The target was a barstar family protein from Bradyrhizobium.

Target sequence: MTSKAALLATLAAQLGLPDYFGNTWDAFEECIRDLSWLPHGPVFVAHADVPLISDVSNAMTYVAILNDAVCKMSRSADHPLSVAFPPQYRDQVMWLLRADHARRT

Starting nanobody, numbered sequentially along the chain: QVQLVESGGGLVQPGGSLRLSCAASGFTISNRLMGWYRQAPGKQRELVARFHSDLPNIYADSVKGRFTISGDNAKNTVYLQMNSLKPEDTAVYYCNAARVVSIGMPPAADYWGQGTQVTVSS

Modelled complex:
């Protein structure tokens, strides 16, 4: 996935996001931390690679939103959330999380 | 047809052990987040353990050190080894394959087994 718009469109389709979803990071963050419109049960967001890696600022934002959502939703009774990236990208994902944290402080 | 079939439940004394099995058909477990959940009478269903081939296992705090989840991709089966069982572990145990939202690969629906009863009593 090479663009923010394409990534958010894919997520909107597969998560059944509301028609008013604005394709912004803020809108995605609100939706992924809610999930109340989905049937009860765990949700697993799986990736073939690290999306948006040629656009590091957006890649950092995406991974950070998912990490924060997992922290909030992991103990949800209704929609426990888990996220995975392929193991070969583990160091890259960890770097993105650290870099996002550093730019916010 | 997709099916998750739990087995291995039963009646056991406190301190005893049971091994639950979840045999999957109609899909392969190797790319799915598999889990065991439990529901005691009058309570909400709760996570017990989650397994994915590429991720660390996750356990509820109440079962850490006593329960172990594992997978056998060749048998397409997920197991829950339950040791040092307590009366509080009494519940119906459900196997689950989580709903998949996929970026760069096909999505998948969630699946639940019918459940197997575990009763820990003197």
């Amino acid at each position: 996935m090479t663009s923010k718009a394409a990534l958010l469109a894919t997520l909107a389709a597969q998560l059944g996001l509301p028609d008013y979803f604005g394709n912004t990071w803020d809108a995605f963050e609100e939706c992924i931390r809610d999930l109340s419109w989905l049937p009860h049960g765990p949700v697993f967001v799986a990736h073939a690679d690290v999306p948006l890696i040629s656009d590091v600022s957006n890649a950092m934002t995406y991974v950070a939103i998912l990490n924060d959502a997992v922290c909030k939703m992991s103990r949800s009774a209704d929609h426990p959330l888990s996220v995975a990236f392929p193991p070969q990208y583990r160091d890259q994902v960890m770097w993105l999380l650290r870099a996002d944290h550093a730019r916010r402080t | 047809q997709v099916q998750l079939v739990e087995s291995g439940g039963g009646l056991v004394q406190p301190g005893g052990s049971l091994r639950l099995s979840c045999a999957a058909s109609g899909f392969t477990i190797s790319n799915r987040l598999m889990g065991w959940y439990r529901q005691a009478p009058g309570k909400q269903r709760e996570l017990v353990a989650r397994f994915h081939s590429d991720l660390p296992n996750i356990y509820a705090d109440s079962v850490k050190g006593r329960f172990t989840i594992s997978g056998d991709n060749a048998k397409n089966t997920v197991y829950l080894q339950m040791n040092s069982l307590k009366p509080e572990d009494t519940a119906v145990y459900y196997c689950n394959a989580a709903r998949v939202v996929s970026i760069g690969m096909p999505p998948a629906a969630d699946y639940w087994g019918q459940g197997t009863q575990v009763t820990v009593s003197s």

Every structure and outcome described here was a model prediction, not an experimental result.

## Design 1: R99F

The binder's Arg99, in CDR3, paired its backbone with target Pro42 and Phe44 and hydrogen-bonded to the backbone of target Gln14. As a result of R99F, predicted affinity decreased, and the starting nanobody remained the incumbent, the best design so far. The variant could not be placed reliably, perhaps because a rigid ring lacks arginine's flexible reach and polar tip.

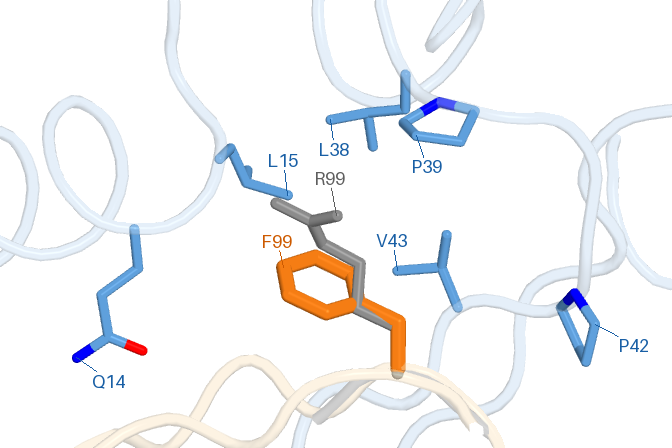
R99F, with the old side chain gray, the new one orange, and target residues including Gln14, Leu38 and Pro42 blue. Throughout, dashed lines are the polar contacts of just the one model drawn; the description keeps to bonds found in a majority of the models.

## Design 2: P56D and M105L

The binder's Pro56, in CDR2, had no stable contact, while Met105, in CDR3, lay against target Ala46, His47 and Ala48. Compared with the incumbent, P56D with M105L was predicted to bind more strongly, and both substitutions were kept. Asp56 also found no lasting partner, and Leu105 retained His47 and Ala48. The less flexible leucine may have been cheaper to hold in place, but neither substitution was tested alone.

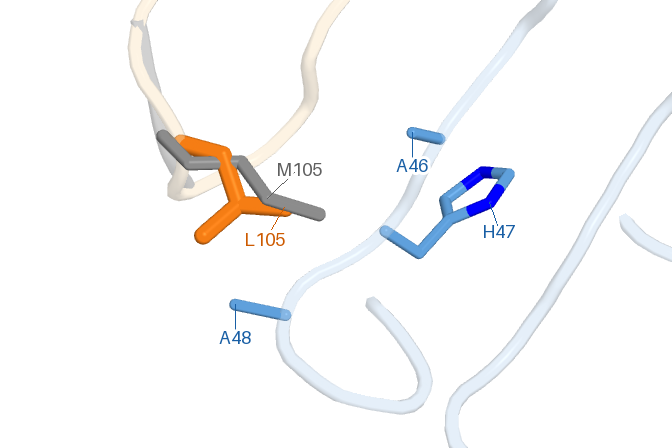
M105L beside target Ala46, His47 and Ala48.

## Design 3: A98D and S102L

In CDR3, Ala98 rested on target Pro42, and the backbone of Ser102 hydrogen-bonded to target Gln14. Predicted binding after A98D and S102L deteriorated sharply, and no dependable complex emerged. Burying a charge against proline or crowding the loop with leucine could have been responsible.

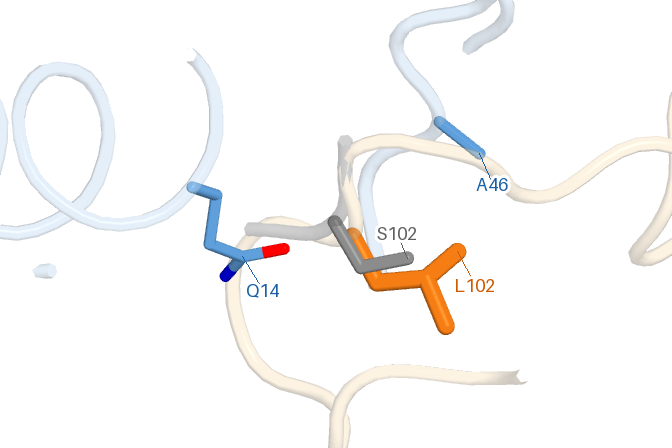
S102L with target Gln14 and Ala46.

## Design 4: D56L and R99Y

The binder's Asp56 had no regular partner, whereas Arg99 bonded to target Gln14, Pro42 and Phe44. Once D56L and R99Y were made, the modelled interaction was severely undermined. The binding geometry became uncertain, as with phenylalanine at 99, suggesting that rings suited this position poorly, although D56L may have contributed.

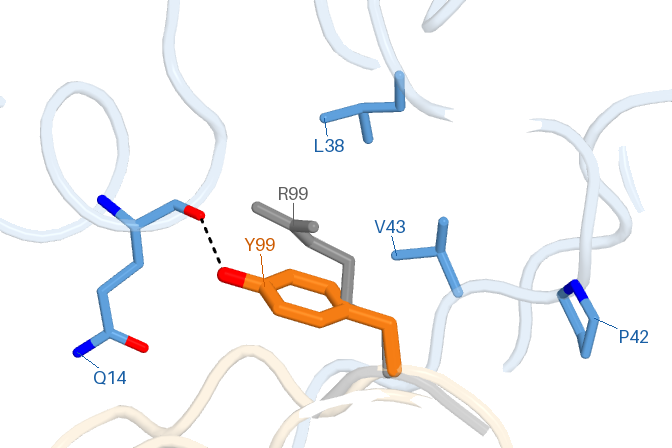
R99Y among target Gln14, Leu38, Pro42 and Val43.

## Design 5: H52F and V101L

His52, in CDR2, leaned on target Phe44. Val101, in CDR3, nestled against target Gln14, Leu15 and Val45 while pairing its backbone with Phe44 and Ala46. As a result of H52F and V101L, predicted affinity fell steeply, with no trustworthy placement. Leucine lacks the β-branching that favors an extended strand, which may have disturbed the pairing, but its effect was not isolated.

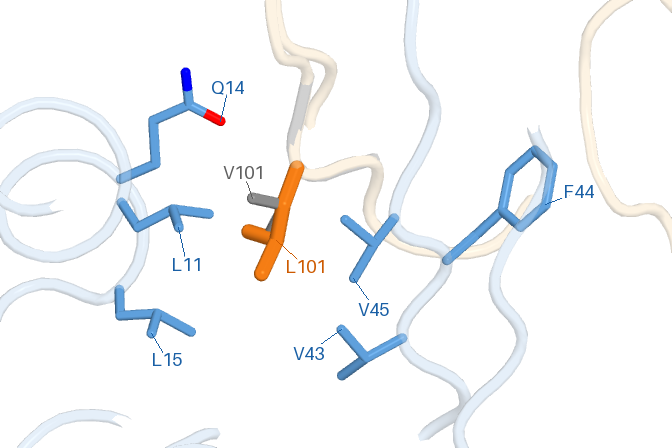
V101L with target Gln14, Leu15, Phe44 and Val45.

## Design 6: N31S and P107G

Asn31, in CDR1, only grazed target Phe44, and Pro107, in CDR3, sat against target Gln14. Relative to the incumbent, N31S with P107G gave weaker predicted binding. Ser31 held no contact, Gly107 scarcely reached Gln14, and the binder's Leu105 lost target His47. Exchanging proline for glycine may have loosened the loop.

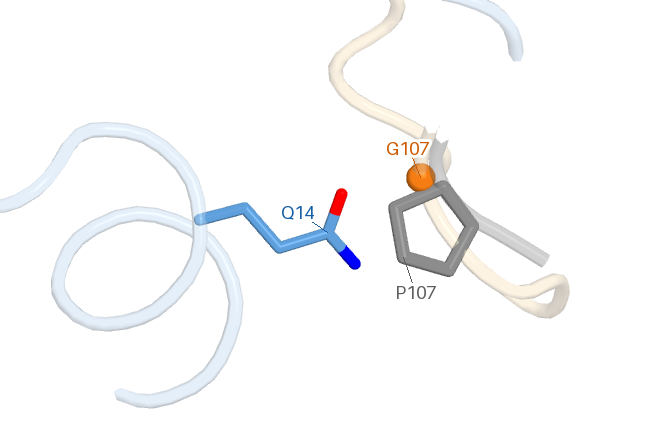
P107G next to target Gln14.

## Design 7: R50I

Arg50, in CDR2, hydrogen-bonded to target Ser82. Computed binding deteriorated after R50I. Ile50 merely brushed target Ser74 and Pro80, while the binder's Leu33 and Tyr37 gained contacts with target Ser82 and Pro80, respectively. That packing apparently did not repay the lost hydrogen bond.

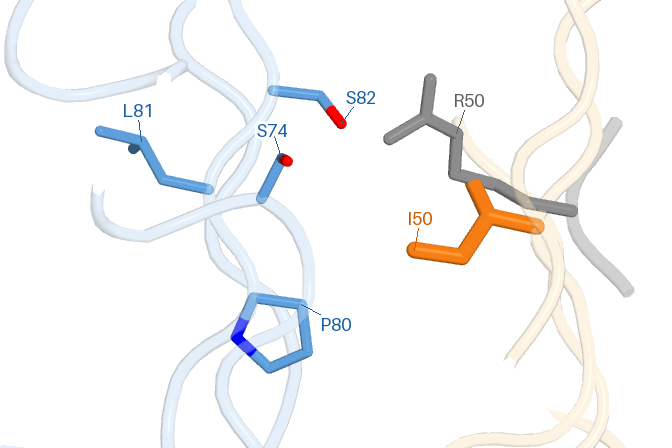
R50I with target Ser74, Pro80, Leu81 and Ser82.

## Design 8: V101I and I103D

In CDR3, Val101 contacted target Gln14, Leu15 and Val45, while Ile103 touched target Leu7, Leu11 and His47 and paired its backbone with Ala46 and Ala48. Once V101I and I103D were made, the predicted interaction was strengthened, and this design became the incumbent.

Ile101 kept valine's contacts, but Asp103 retained only Leu7. The binder's Ser102 gained a hydrogen bond to the backbone of target Ala46, and Arg99 exchanged its bond to target Gln14 for packing on Leu38 and Val43. Binder Tyr59 lost a bond to target Arg75. The gain may have come from the loop settling differently as a whole.

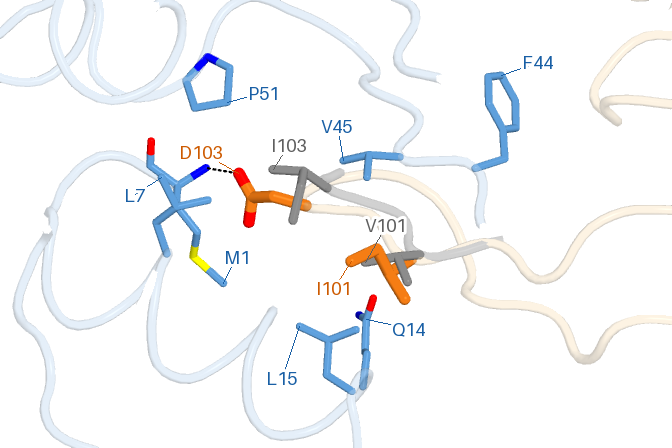
V101I and I103D with target Met1, Leu7, Gln14, Leu15, Val45 and Pro51.

## Design 9: L33F and I101L

Leu33, in CDR1, touched target Phe44, and the binder's Ile101 lay against target Gln14, Leu15 and Val45. As a result of L33F and I101L, expected affinity decreased greatly, and the complex could not be modelled with confidence. This second setback with leucine at 101 fitted a preference for β-branching, though both involved another substitution.

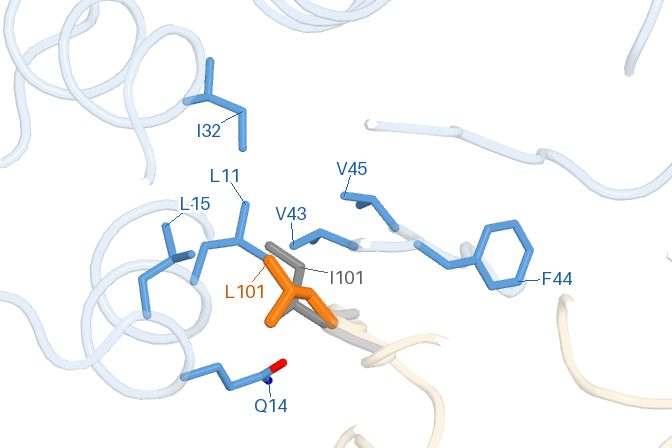
I101L among target Leu11, Gln14, Leu15, Ile32 and Val45.

## Design 10: D110G

Asp110, late in CDR3, made only glancing contact with target His40. Against the incumbent, D110G was predicted to bind more strongly and was carried forward. Gly110 had no stable contact, but framework Trp112 gained a hydrogen bond to the backbone of target His40 and packing on Gly41. In CDR2, Leu55 picked up target Phe44, while Asp54 lost target Pro87. Removing the side chain probably let Trp112 approach the target loop.

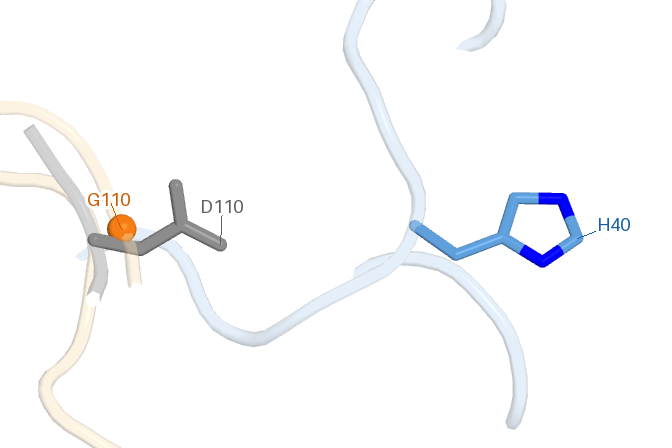
D110G near target His40.

## Design 11: L33I and D103E

The binder's Leu33 rested on target Phe44. Its Asp103 by now hydrogen-bonded to the backbone of target Met1 and touched Met1, Leu7 and Pro51, close to the like charge of Asp49. Predicted binding after L33I and D103E deteriorated. Ile33 kept Phe44, Glu103 bonded to target Thr2 and touched Leu7 and Thr10, and binder Ile101 gained target Leu11. The longer acid may have fitted less well, but L33I could also explain the loss.

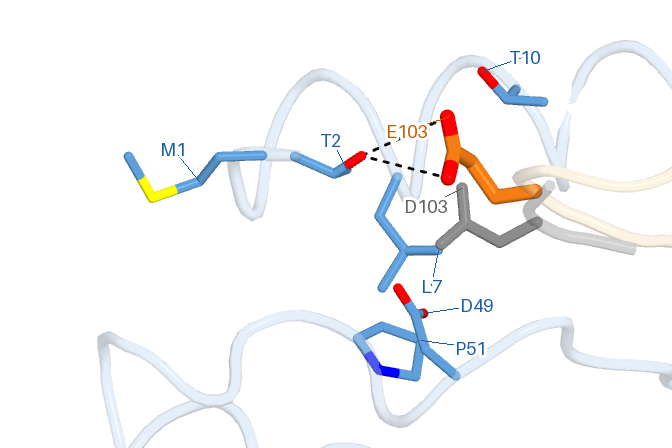
D103E with target Met1, Thr2, Leu7, Thr10, Asp49 and Pro51.

## Design 12: D103V

The binder's Asp103 sat against target Met1, Leu7 and Pro51. Once D103V was made, the computed interaction was undermined. Val103 recovered the packing and backbone pairing once made by isoleucine, but binder Ser102 lost its hold on target Ala46. The arrangement around aspartate thus seemed worth more than the added hydrophobic contact.

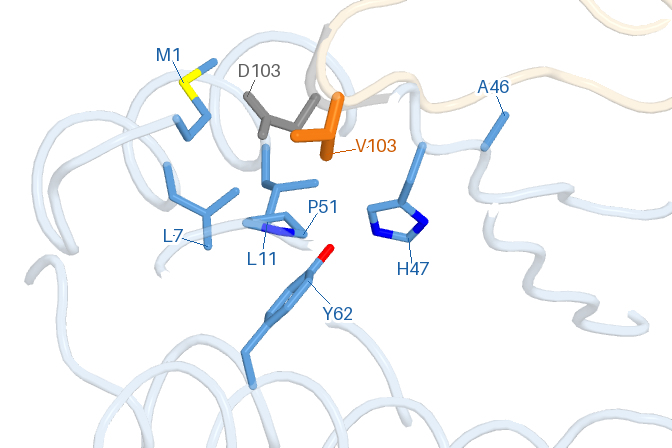
D103V with target Met1, Leu7, Leu11, Ala46 and His47.

## Design 13: L33I and V100E

The binder's Leu33 contacted target Phe44, while Val100, in CDR3, skimmed target Phe44 and Ala46. As a result of L33I and V100E, predicted affinity dropped sharply. Both new residues touched Phe44, but binder Leu105 lost target Ala46, His47 and Ala48. A charge beside this nonpolar surface may have displaced the loop.

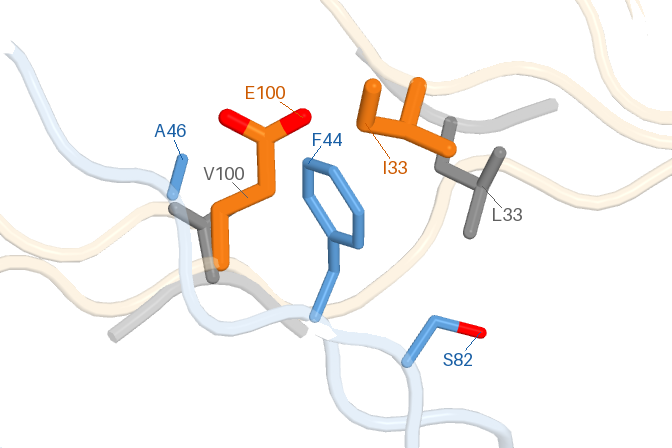
L33I and V100E with target Phe44, Ala46 and Ser82.

## Design 14: I101K and L105V

The binder's Ile101 fitted against target Gln14, Leu15 and Val45, and its Leu105 covered target Ala46 to Ala48. Compared with the incumbent, I101K with L105V was far weaker in predicted binding. No reliable arrangement was found, plausibly because lysine brought a charge into a largely hydrophobic site, though the shorter valine may also have mattered.

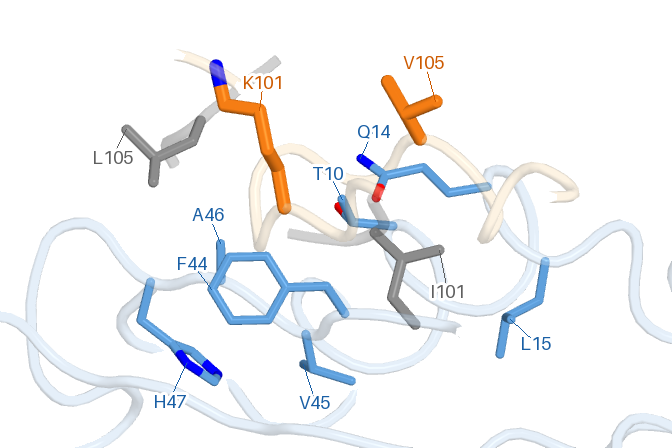
I101K and L105V laid onto the earlier design's pose, with target Gln14, Leu15, Val45, Ala46 and His47.

## Design 15: R99I

The binder's Arg99 lay along target Leu38 and Val43, its backbone paired with Pro42 and Phe44. Modelled binding after R99I deteriorated greatly, leaving the pose uncertain. Together with the aromatic variants, this suggested that hydrophobicity could not replace arginine's length, flexibility or charge.

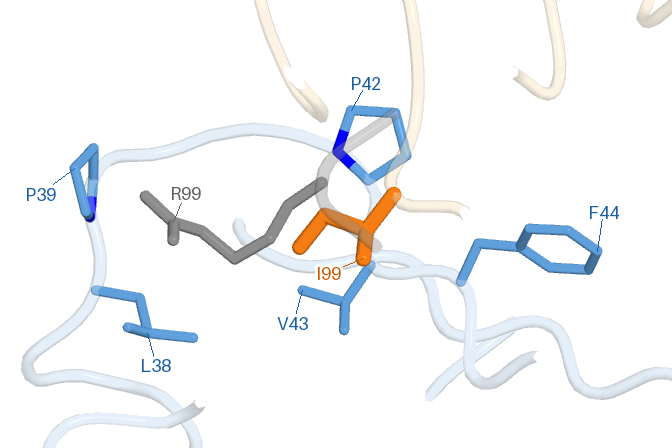
R99I laid onto the earlier design's pose, with target Leu38, Pro42, Val43 and Phe44.

## Design 16: H52T and L105W

The binder's His52 met target Phe44, and its Leu105 spanned target Ala46 to Ala48. Once H52T and L105W were made, the predicted interaction was badly undermined. Thr52 lost Phe44, Trp105 kept only Ala48, and binder Leu55 left target Phe44 and Ala84. Threonine may have been too short, tryptophan too bulky, or both.

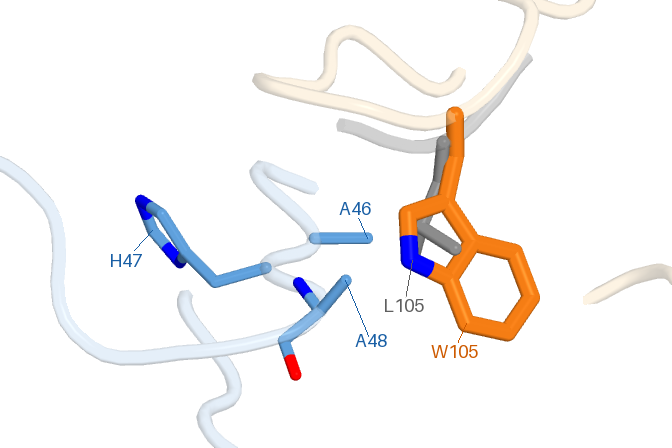
L105W beside target Ala46, His47 and Ala48.

## Design 17: H52F and R99Y

The binder's His52 touched target Phe44, and its Arg99 lay against target Leu38 and Val43. As a result of H52F and R99Y, computed affinity decreased steeply, and no convincing complex formed. This again fitted a need for arginine at 99, without separating out the effect of H52F.

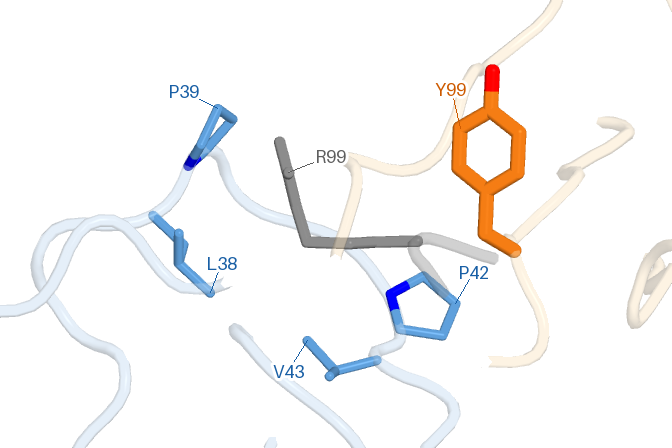
R99Y laid onto the earlier design's pose, with target Leu38, Pro39, Pro42 and Val43.

## Design 18: L105Y

The binder's Leu105 rested on target Ala46, His47 and Ala48. Against the incumbent, L105Y was predicted to bind far more weakly. Tyr105 left that patch and only brushed target Gln14, while binder Leu55 lost target Phe44. As with tryptophan, the ring was probably too large for the site.

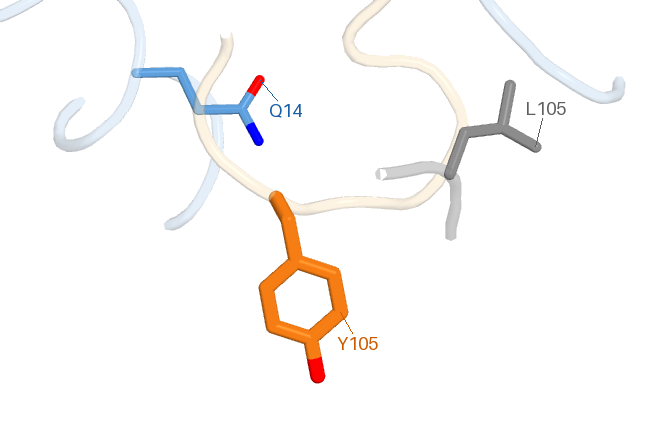
L105Y with target Gln14, the old binder laid onto the new pose.

## The final design and its lessons

The best design was design 10, which carried P56D, V101I, D110G, I103D and M105L. It was predicted to bind far better than the starting nanobody, with a confidently modelled interface.

Final sequence: QVQLVESGGGLVQPGGSLRLSCAASGFTISNRLMGWYRQAPGKQRELVARFHSDLDNIYADSVKGRFTISGDNAKNTVYLQMNSLKPEDTAVYYCNAARVISDGLPPAAGYWGQGTQVTVSS

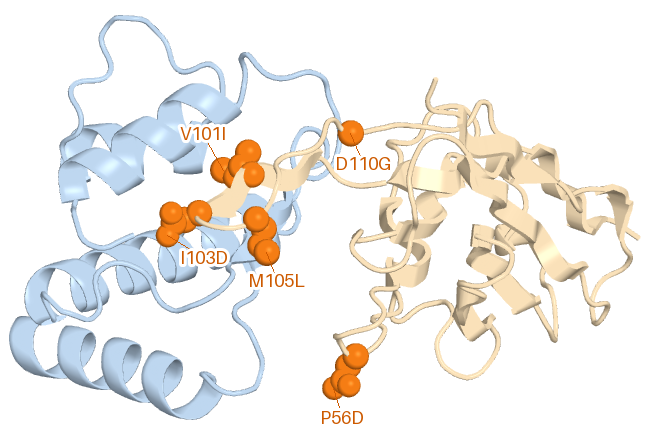
The whole final complex, target pale blue and binder pale orange, with side chains that differ from the start as orange spheres.

The predictions favored a CDR3 that paired its backbone with target Pro42, Phe44 and Ala46 through binder positions 99 and 101. Along that loop they preferred arginine at 99, a β-branched hydrophobic residue at 101, aspartate at 103, a medium-sized aliphatic side chain at 105 and glycine at 110. Around it, the best design kept Leu33, His52 and Leu55 on target Phe44, Arg50 bonded to target Ser82, and Tyr37, Asn96, Ala98 and Trp112 on target Pro42.

Single substitutions argued against phenylalanine or isoleucine at binder position 99, isoleucine at 50, valine at 103 and tyrosine at 105. Less directly, paired substitutions suggested avoiding charges at 98, 100 and 101, leucine at 101 or 102, glycine at 107, and changes to Leu33 or His52.